How does a binder grip a surface that is greasy and polar by turns? The target, a DUF3421 domain-containing protein from Echinostoma caproni, offers strands where hydrophobic side chains lie among charges and exposed backbone. A partner must cover the former while satisfying the latter.

Target sequence: MVCEPAIIEVQLSWVPVDAKGTLPPNAIEAKPGVYIIRAFHESDLIPGKWSGTTPHAFVSYGCGEIQVSKFEVLCNTSVFQNRPP

Starting binder, an 84-residue minibinder: MIKEKLERFENAPDEDSFNELNSLLSLLIDQFVQGEIDLEEFKEIFEKIMEIAKKKFPGRPRGADNQFEIVEGLIDYEERIRQQ

Backbone model:
Amino acid sequence: MVCEPAIIEVQLSWVPVDAKGTLPPNAIEAKPGVYIIRAFHESDLIPGKWSGTTPHAFVSYGCGEIQVSKFEVLCNTSVFQNRPP
Amino acid sequence: MIKEKLERFENAPDEDSFNELNSLLSLLIDQFVQGEIDLEEFKEIFEKIMEIAKKKFPGRPRGADNQFEIVEGLIDYEERIRQQ
């Protein structure tokens, strides 16, 4: 009988999204249909939102939202295993 | 470094406050992603950020709501996956 795998550590990673807007595996939803992203704007990394289905995401800057086409999405990269061999 | 950014945000003039909030939240999320702070610390610092923001933005600009919603969603996600 195989024991249930256990999460060793919750780990997160920023994953670059390609120009087509392909959703990486295990991308985190802040709420249904809203992914957590970050993008450079004016020499700052700014957190933002992404639908997961388009080549553009949005970050809040100043008085409004800025559309960005180059961004990273936060993904769950947790490890399911014992100690390394 | 987070403490320094908290002070910068708290003391920032009105015209700089939203940019300082963005920079602070970006650093907070990244420290959590890097494992430098745990979820409990992340939540404590975020609550401090929200308390300061209530004083600085009594009208709550839409951009600040968006940023808070993102962080709140991350916290909710982390709590759910840890409980299965």

The binder meets this surface with its second and fourth helices, and every edit is made in the binder. All structures and effects are computed rather than measured, by comparing predicted interfaces.

## Three edits along helix 4

Do glycine 63 to histidine, leucine 74 to methionine and tyrosine 77 to methionine increase binding, decrease it or leave it unchanged? They decrease it sharply in the prediction. His63 gains a backbone hydrogen bond to target Ser60, but Met74 only grazes target Ile36 and Leu74, and Met77 lacks the hydroxyl that bonded to target Asn76. No single edit can be blamed, and the start remains the working design.

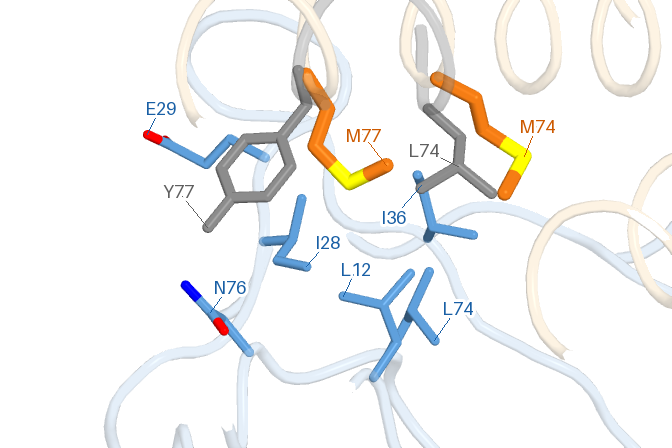
Tyrosine 77 and leucine 74 to methionine near target Ile36, Leu74 and Asn76, with old side chains gray, new ones orange and target residues blue. Each close-up shows one of several predicted models, with close polar atoms joined by dashes; the text follows the consensus of the predictions, so the two can differ.

## A ring at position 26

With serine 26 to tyrosine, would the binder hold on more firmly? No, about as firmly as before, the model suggests. In helix 2, serine bonds to the backbone of target Leu45; tyrosine instead packs against Leu45 and bonds to target Arg38. The exchange seems even, and serine stays.

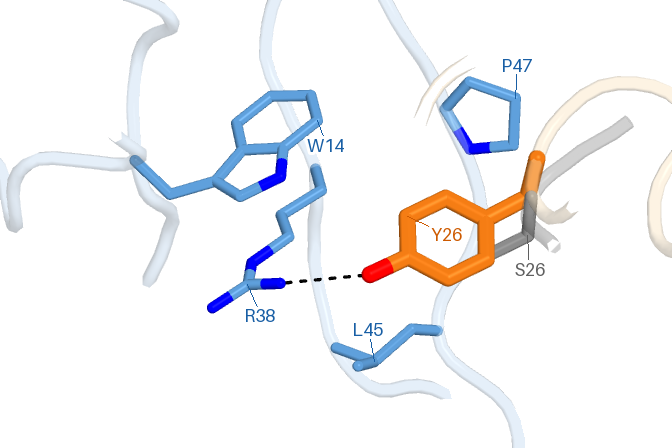
Serine 26 to tyrosine beside target Arg38, Leu45 and Pro47.

## Position 63 alone

What does glycine 63 to threonine do to affinity? Predicted affinity increases. Glycine only brushes target Ser60, whereas threonine rests against target Ser60, Cys63 and Gly64. A small side chain plausibly fills space that glycine leaves empty, and this candidate becomes the working design.

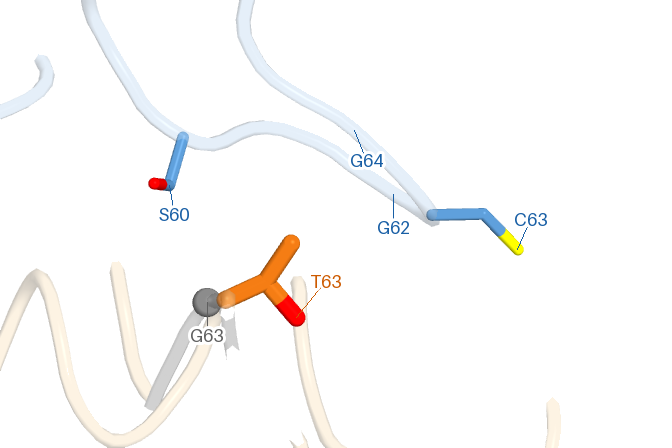
Glycine 63 to threonine beside target Ser60, Cys63 and Gly64.

## Two phenylalanines and an aspartate

Would glutamate 69 to aspartate, leucine 74 to phenylalanine and tyrosine 77 to phenylalanine be a step backward? Yes, predicted binding worsens greatly. No reliable complex emerges, so new contacts cannot be read. Chemically, the edits shorten an acid, enlarge a packed residue and remove the hydroxyl bonding to target Asn76. All are dropped.

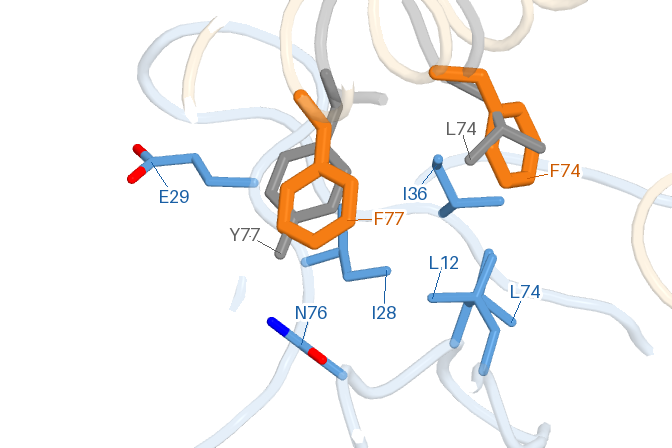
Leucine 74 and tyrosine 77 to phenylalanine near target Ile28, Ile36, Leu74 and Asn76.

## Edits on both helices

Is binding better after aspartate 14 to glutamate, leucine 25 to threonine and asparagine 66 to glycine? It is predicted to be worse. Position 14 makes no lasting contact either way, and Thr25 gains one with target Pro47. Glycine, however, gives up hydrogen bonds to target Lys49, Ser60 and Glu65, the likeliest cost in this discarded group.

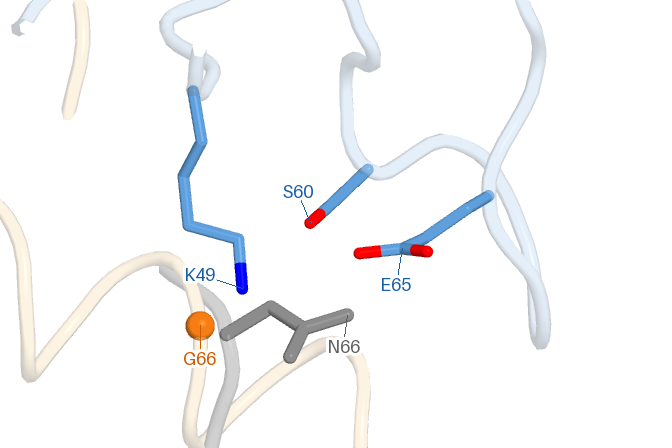
Asparagine 66 to glycine near target Lys49, Ser60 and Glu65.

## Longer side chains

Is binding worse or better with aspartate 30 to glutamate, valine 33 to isoleucine and isoleucine 81 to lysine? Neither; the prediction is essentially unchanged. Glu30 preserves the salt bridge to target Arg38, both it and Ile33 reach target Trp14, and Lys81 bonds to target Asn76. Binder Phe32 loses target Leu12, perhaps offsetting these gains. The working design stands.

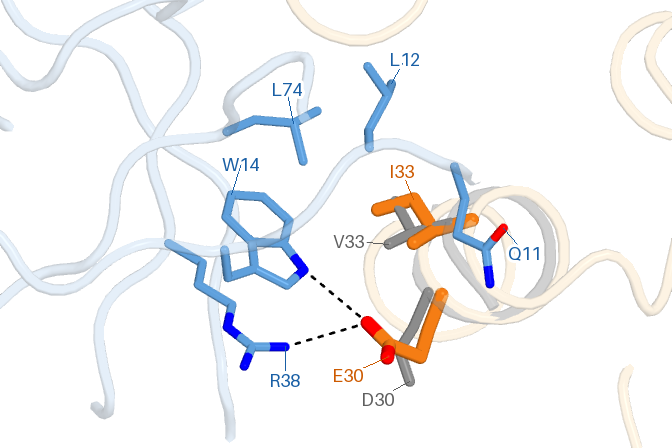
Valine 33 to isoleucine and aspartate 30 to glutamate near target Leu12, Trp14 and Arg38.

## The end of helix 2

Do valine 33 to tyrosine, glutamine 34 to arginine and glutamate 69 to glutamine raise binding, lower it or leave it alone? They lower it greatly in the model, which finds no convincing arrangement. Valine sits against target Leu12 and Leu74, where tyrosine may be too bulky, but the two charge changes could also matter. None is kept.

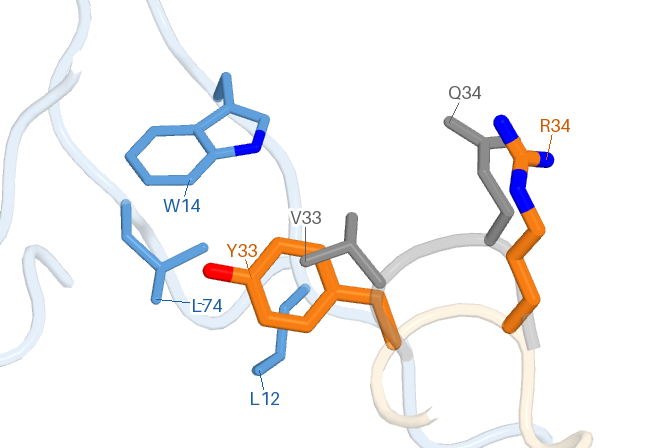
Valine 33 to tyrosine and glutamine 34 to arginine near target Leu12, Trp14 and Leu74.

## One carbon fewer

Would isoleucine 70 to valine give a firmer hold? No, a looser one is predicted. From helix 4, isoleucine spans target Ile36, Pro47, Gly48 and Lys49, while valine reaches only Ile36. The shorter chain apparently underfills this spot, so isoleucine stays.

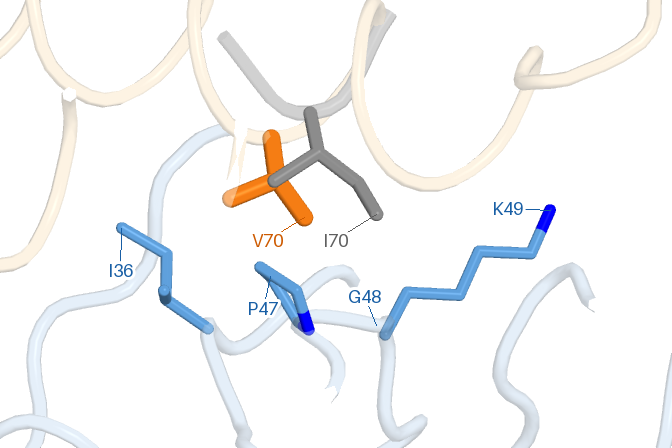
Isoleucine 70 to valine beside target Ile36, Pro47, Gly48 and Lys49.

## A ring at position 74

How does leucine 74 to phenylalanine alone affect affinity? Predicted affinity decreases steeply. The ring keeps target Ile36 and Leu74 and adds target Ile28, yet binder Asn66 loses its bond to target Ser60 and binder Ile70 leaves target Pro47. The bulk may shift the helix, spoiling contacts further along. Leucine is retained.

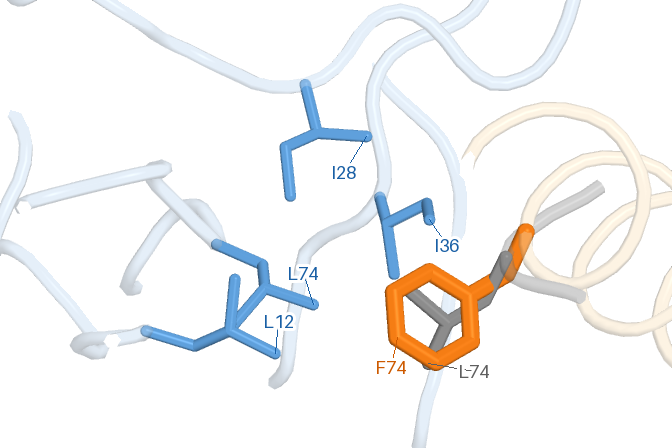
Leucine 74 to phenylalanine among target Ile28, Ile36 and Leu74.

## The amide at position 22

Would asparagine 22 to glutamine set the binder back? Yes, modelled binding worsens. Both amides reach from helix 2 to the backbone of target Ser60, so that contact explains little. Binder Gln67 does lose its bond to the backbone of target Pro47, hinting that the extra length disturbs the fit. Asparagine stays.

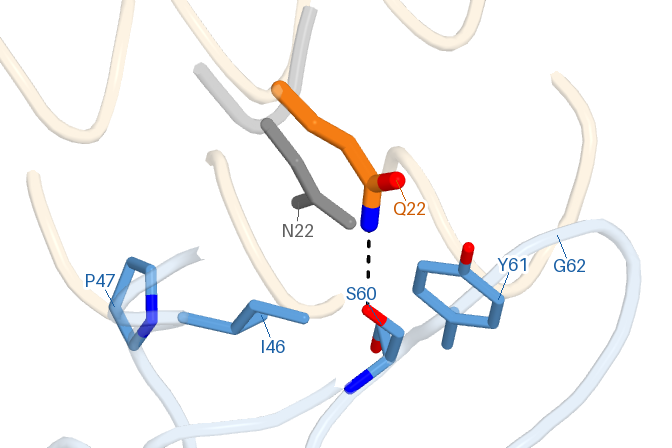
Asparagine 22 to glutamine near target Ile46, Pro47 and Ser60.

## The amide at position 66

Is binding better after asparagine 66 to glutamine, or not? It is not; the prediction is worse. Glutamine still bonds to target Ser60 and Glu65 but misses Lys49. The shorter amide seems better placed to serve all three partners, and it remains.

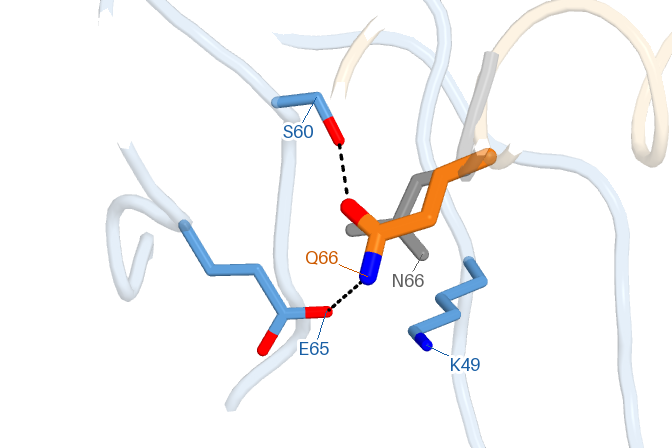
Asparagine 66 to glutamine among target Lys49, Ser60 and Glu65.

## A hydroxyl at position 70

Is binding worse or better with isoleucine 70 to threonine? Much worse, by the prediction. Threonine bonds to the backbone of target Gly48, but of isoleucine's packing partners it keeps only target Ile36. One hydrogen bond apparently cannot repay the lost hydrophobic cover, and the edit is dropped.

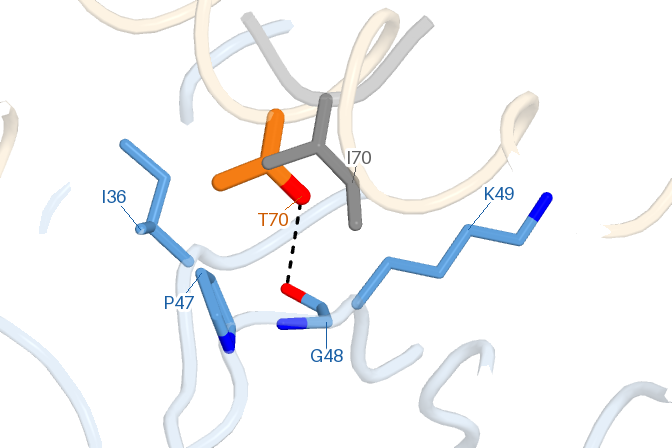
Isoleucine 70 to threonine beside target Ile36, Pro47 and Gly48.

## Three smaller side chains

Do phenylalanine 18 to leucine, isoleucine 29 to alanine and asparagine 66 to glycine strengthen binding, weaken it or neither? They are predicted to weaken it severely, leaving no trustworthy complex. The original residues cover target Tyr61, pack against target Trp14 and Pro47, and supply the hydrogen bonds around target Ser60. Trimming all three may remove too much support, and the working design keeps them.

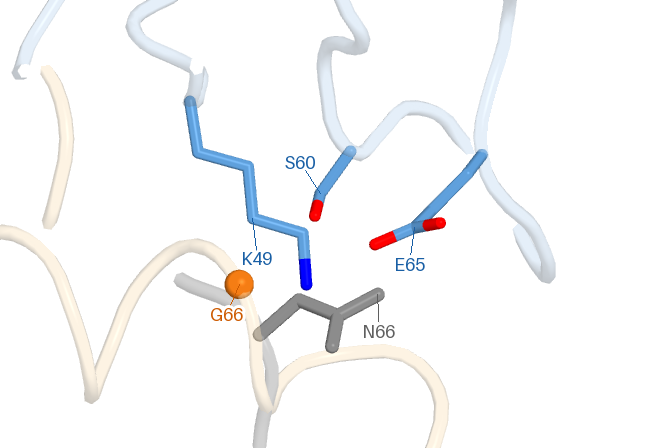
Asparagine 66 to glycine, one of this candidate's edits, near target Lys49, Ser60 and Glu65.

## Early helix 2 and position 69

With phenylalanine 18 to isoleucine, asparagine 19 to proline and glutamate 69 to asparagine, would the grip be firmer? No, it is expected to be less firm. Ile18 leaves target Ser60 and Tyr61 and merely grazes target Gly62, while Asn69 stays marginal beside target Lys31. Pro19 makes no lasting contact and may strain the helix. The causes cannot be separated, and none is adopted.

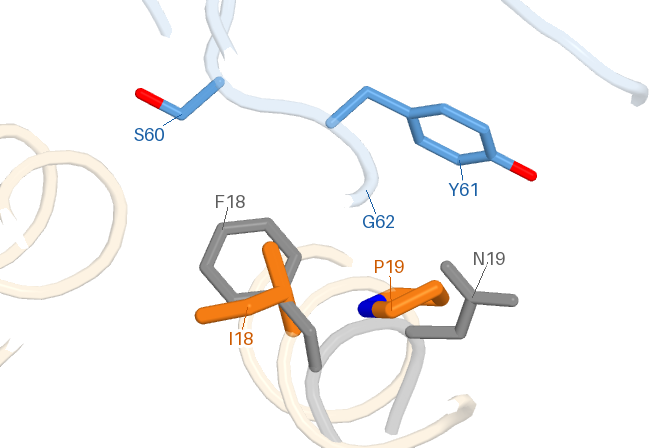
Phenylalanine 18 to isoleucine and asparagine 19 to proline near target Ser60, Tyr61 and Gly62.

## Position 33 alone

What does valine 33 to isoleucine do to affinity by itself? Nothing discernible in the prediction. The added carbon reaches target Trp14, but binder Phe32 again loses target Leu12. This looks like an even trade, and valine stays.

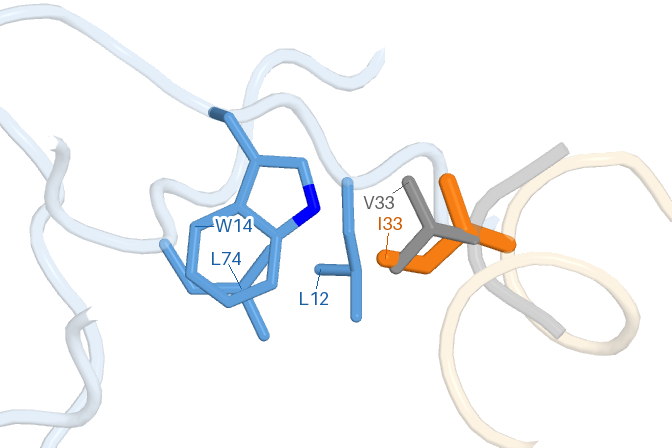
Valine 33 to isoleucine beside target Leu12, Trp14 and Leu74.

## Three polar replacements

Would phenylalanine 18 to glutamine, leucine 25 to threonine and aspartate 38 to serine be a step backward? No, they are a predicted step forward. Gln18 trades target Ser60 and Tyr61 for Gly62, Thr25 brushes target Pro47, and Ser38, in a binder loop, makes no steady contact. Elsewhere, binder Thr63 gains a backbone bond to target Ser60, and binder Asn22 and Asn66 gain packing. The helices may settle more snugly, though no edit can claim the credit alone. All three join the working design.

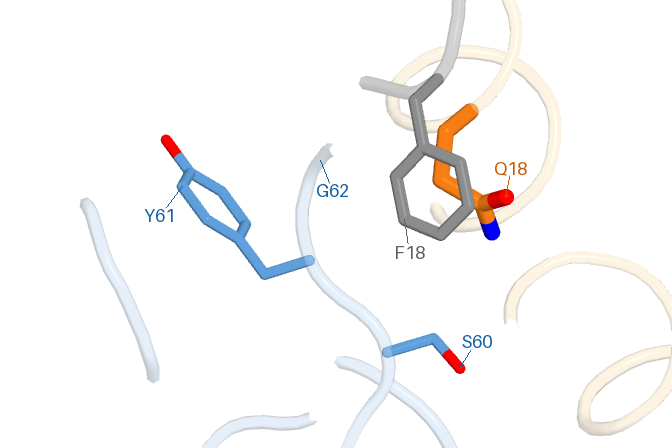
Phenylalanine 18 to glutamine near target Ser60, Tyr61 and Gly62.

## Position 66 alone

Is binding better after asparagine 66 to glycine by itself? No, the computed result is worse. Binder Arg62 no longer sits close to the like-charged target Lys49, but the hydrogen bonds to target Lys49, Ser60 and Glu65 vanish. That network seems to matter more, so asparagine stays.

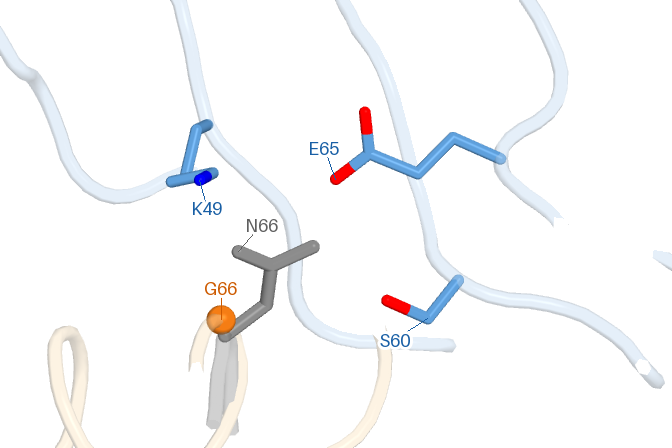
Asparagine 66 to glycine as a single edit, near target Lys49, Ser60 and Glu65.

## An isomer at position 70

Is binding worse or better with isoleucine 70 to leucine? Neither; it is predicted to be about the same. Leucine covers target Ile36, Pro47 and Gly48, although it misses Lys49 and binder Glu69 loses its salt bridge there. Size and hydrophobicity appear to count more than branching. Isoleucine is kept.

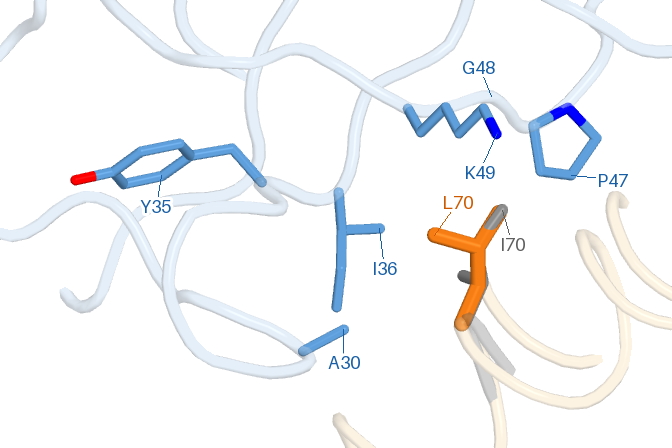
Isoleucine 70 to leucine beside target Ile36, Pro47, Gly48 and Lys49.

## What this target asks for

The best design overall carries glycine 63 to threonine, phenylalanine 18 to glutamine, leucine 25 to threonine and aspartate 38 to serine. Its interface is confidently modelled, with better predicted binding than the start.

Final sequence: MIKEKLERFENAPDEDSQNELNSLTSLLIDQFVQGEISLEEFKEIFEKIMEIAKKKFPGRPRTADNQFEIVEGLIDYEERIRQQ

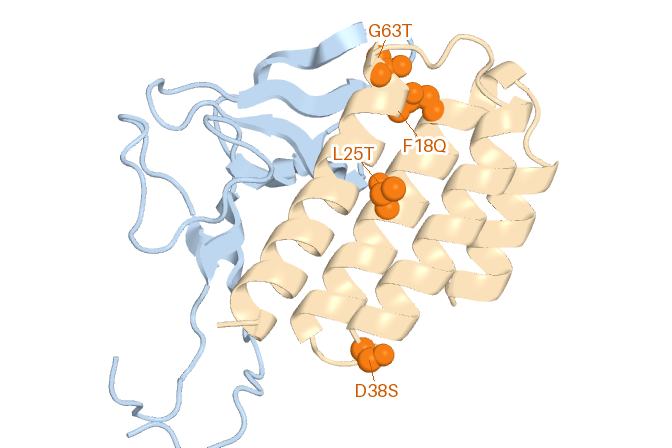
The final complex, with the target pale blue, the binder pale orange and side chains that differ from the start as orange spheres.

The predictions favor well-fitted aliphatic side chains on the hydrophobic surface: isoleucine or leucine at binder position 70, leucine at 74, and valine or isoleucine at 33. Around target Ser60 they favor compact polar residues, with asparagine at binder positions 22 and 66 and threonine at 63. Binder Ile29 on target Trp14 and Pro47, the acid at position 30 facing target Arg38, and binder Tyr77 bonding to target Asn76 also persist, though none is tested alone. Position 26 accepts serine or tyrosine, and position 18 need not be aromatic.

They disfavor shrinking position 70 or making it polar, putting phenylalanine at 74, lengthening either asparagine, and removing the side chain at 66. A new contact appears worthwhile only when the rest of the interface stays well seated.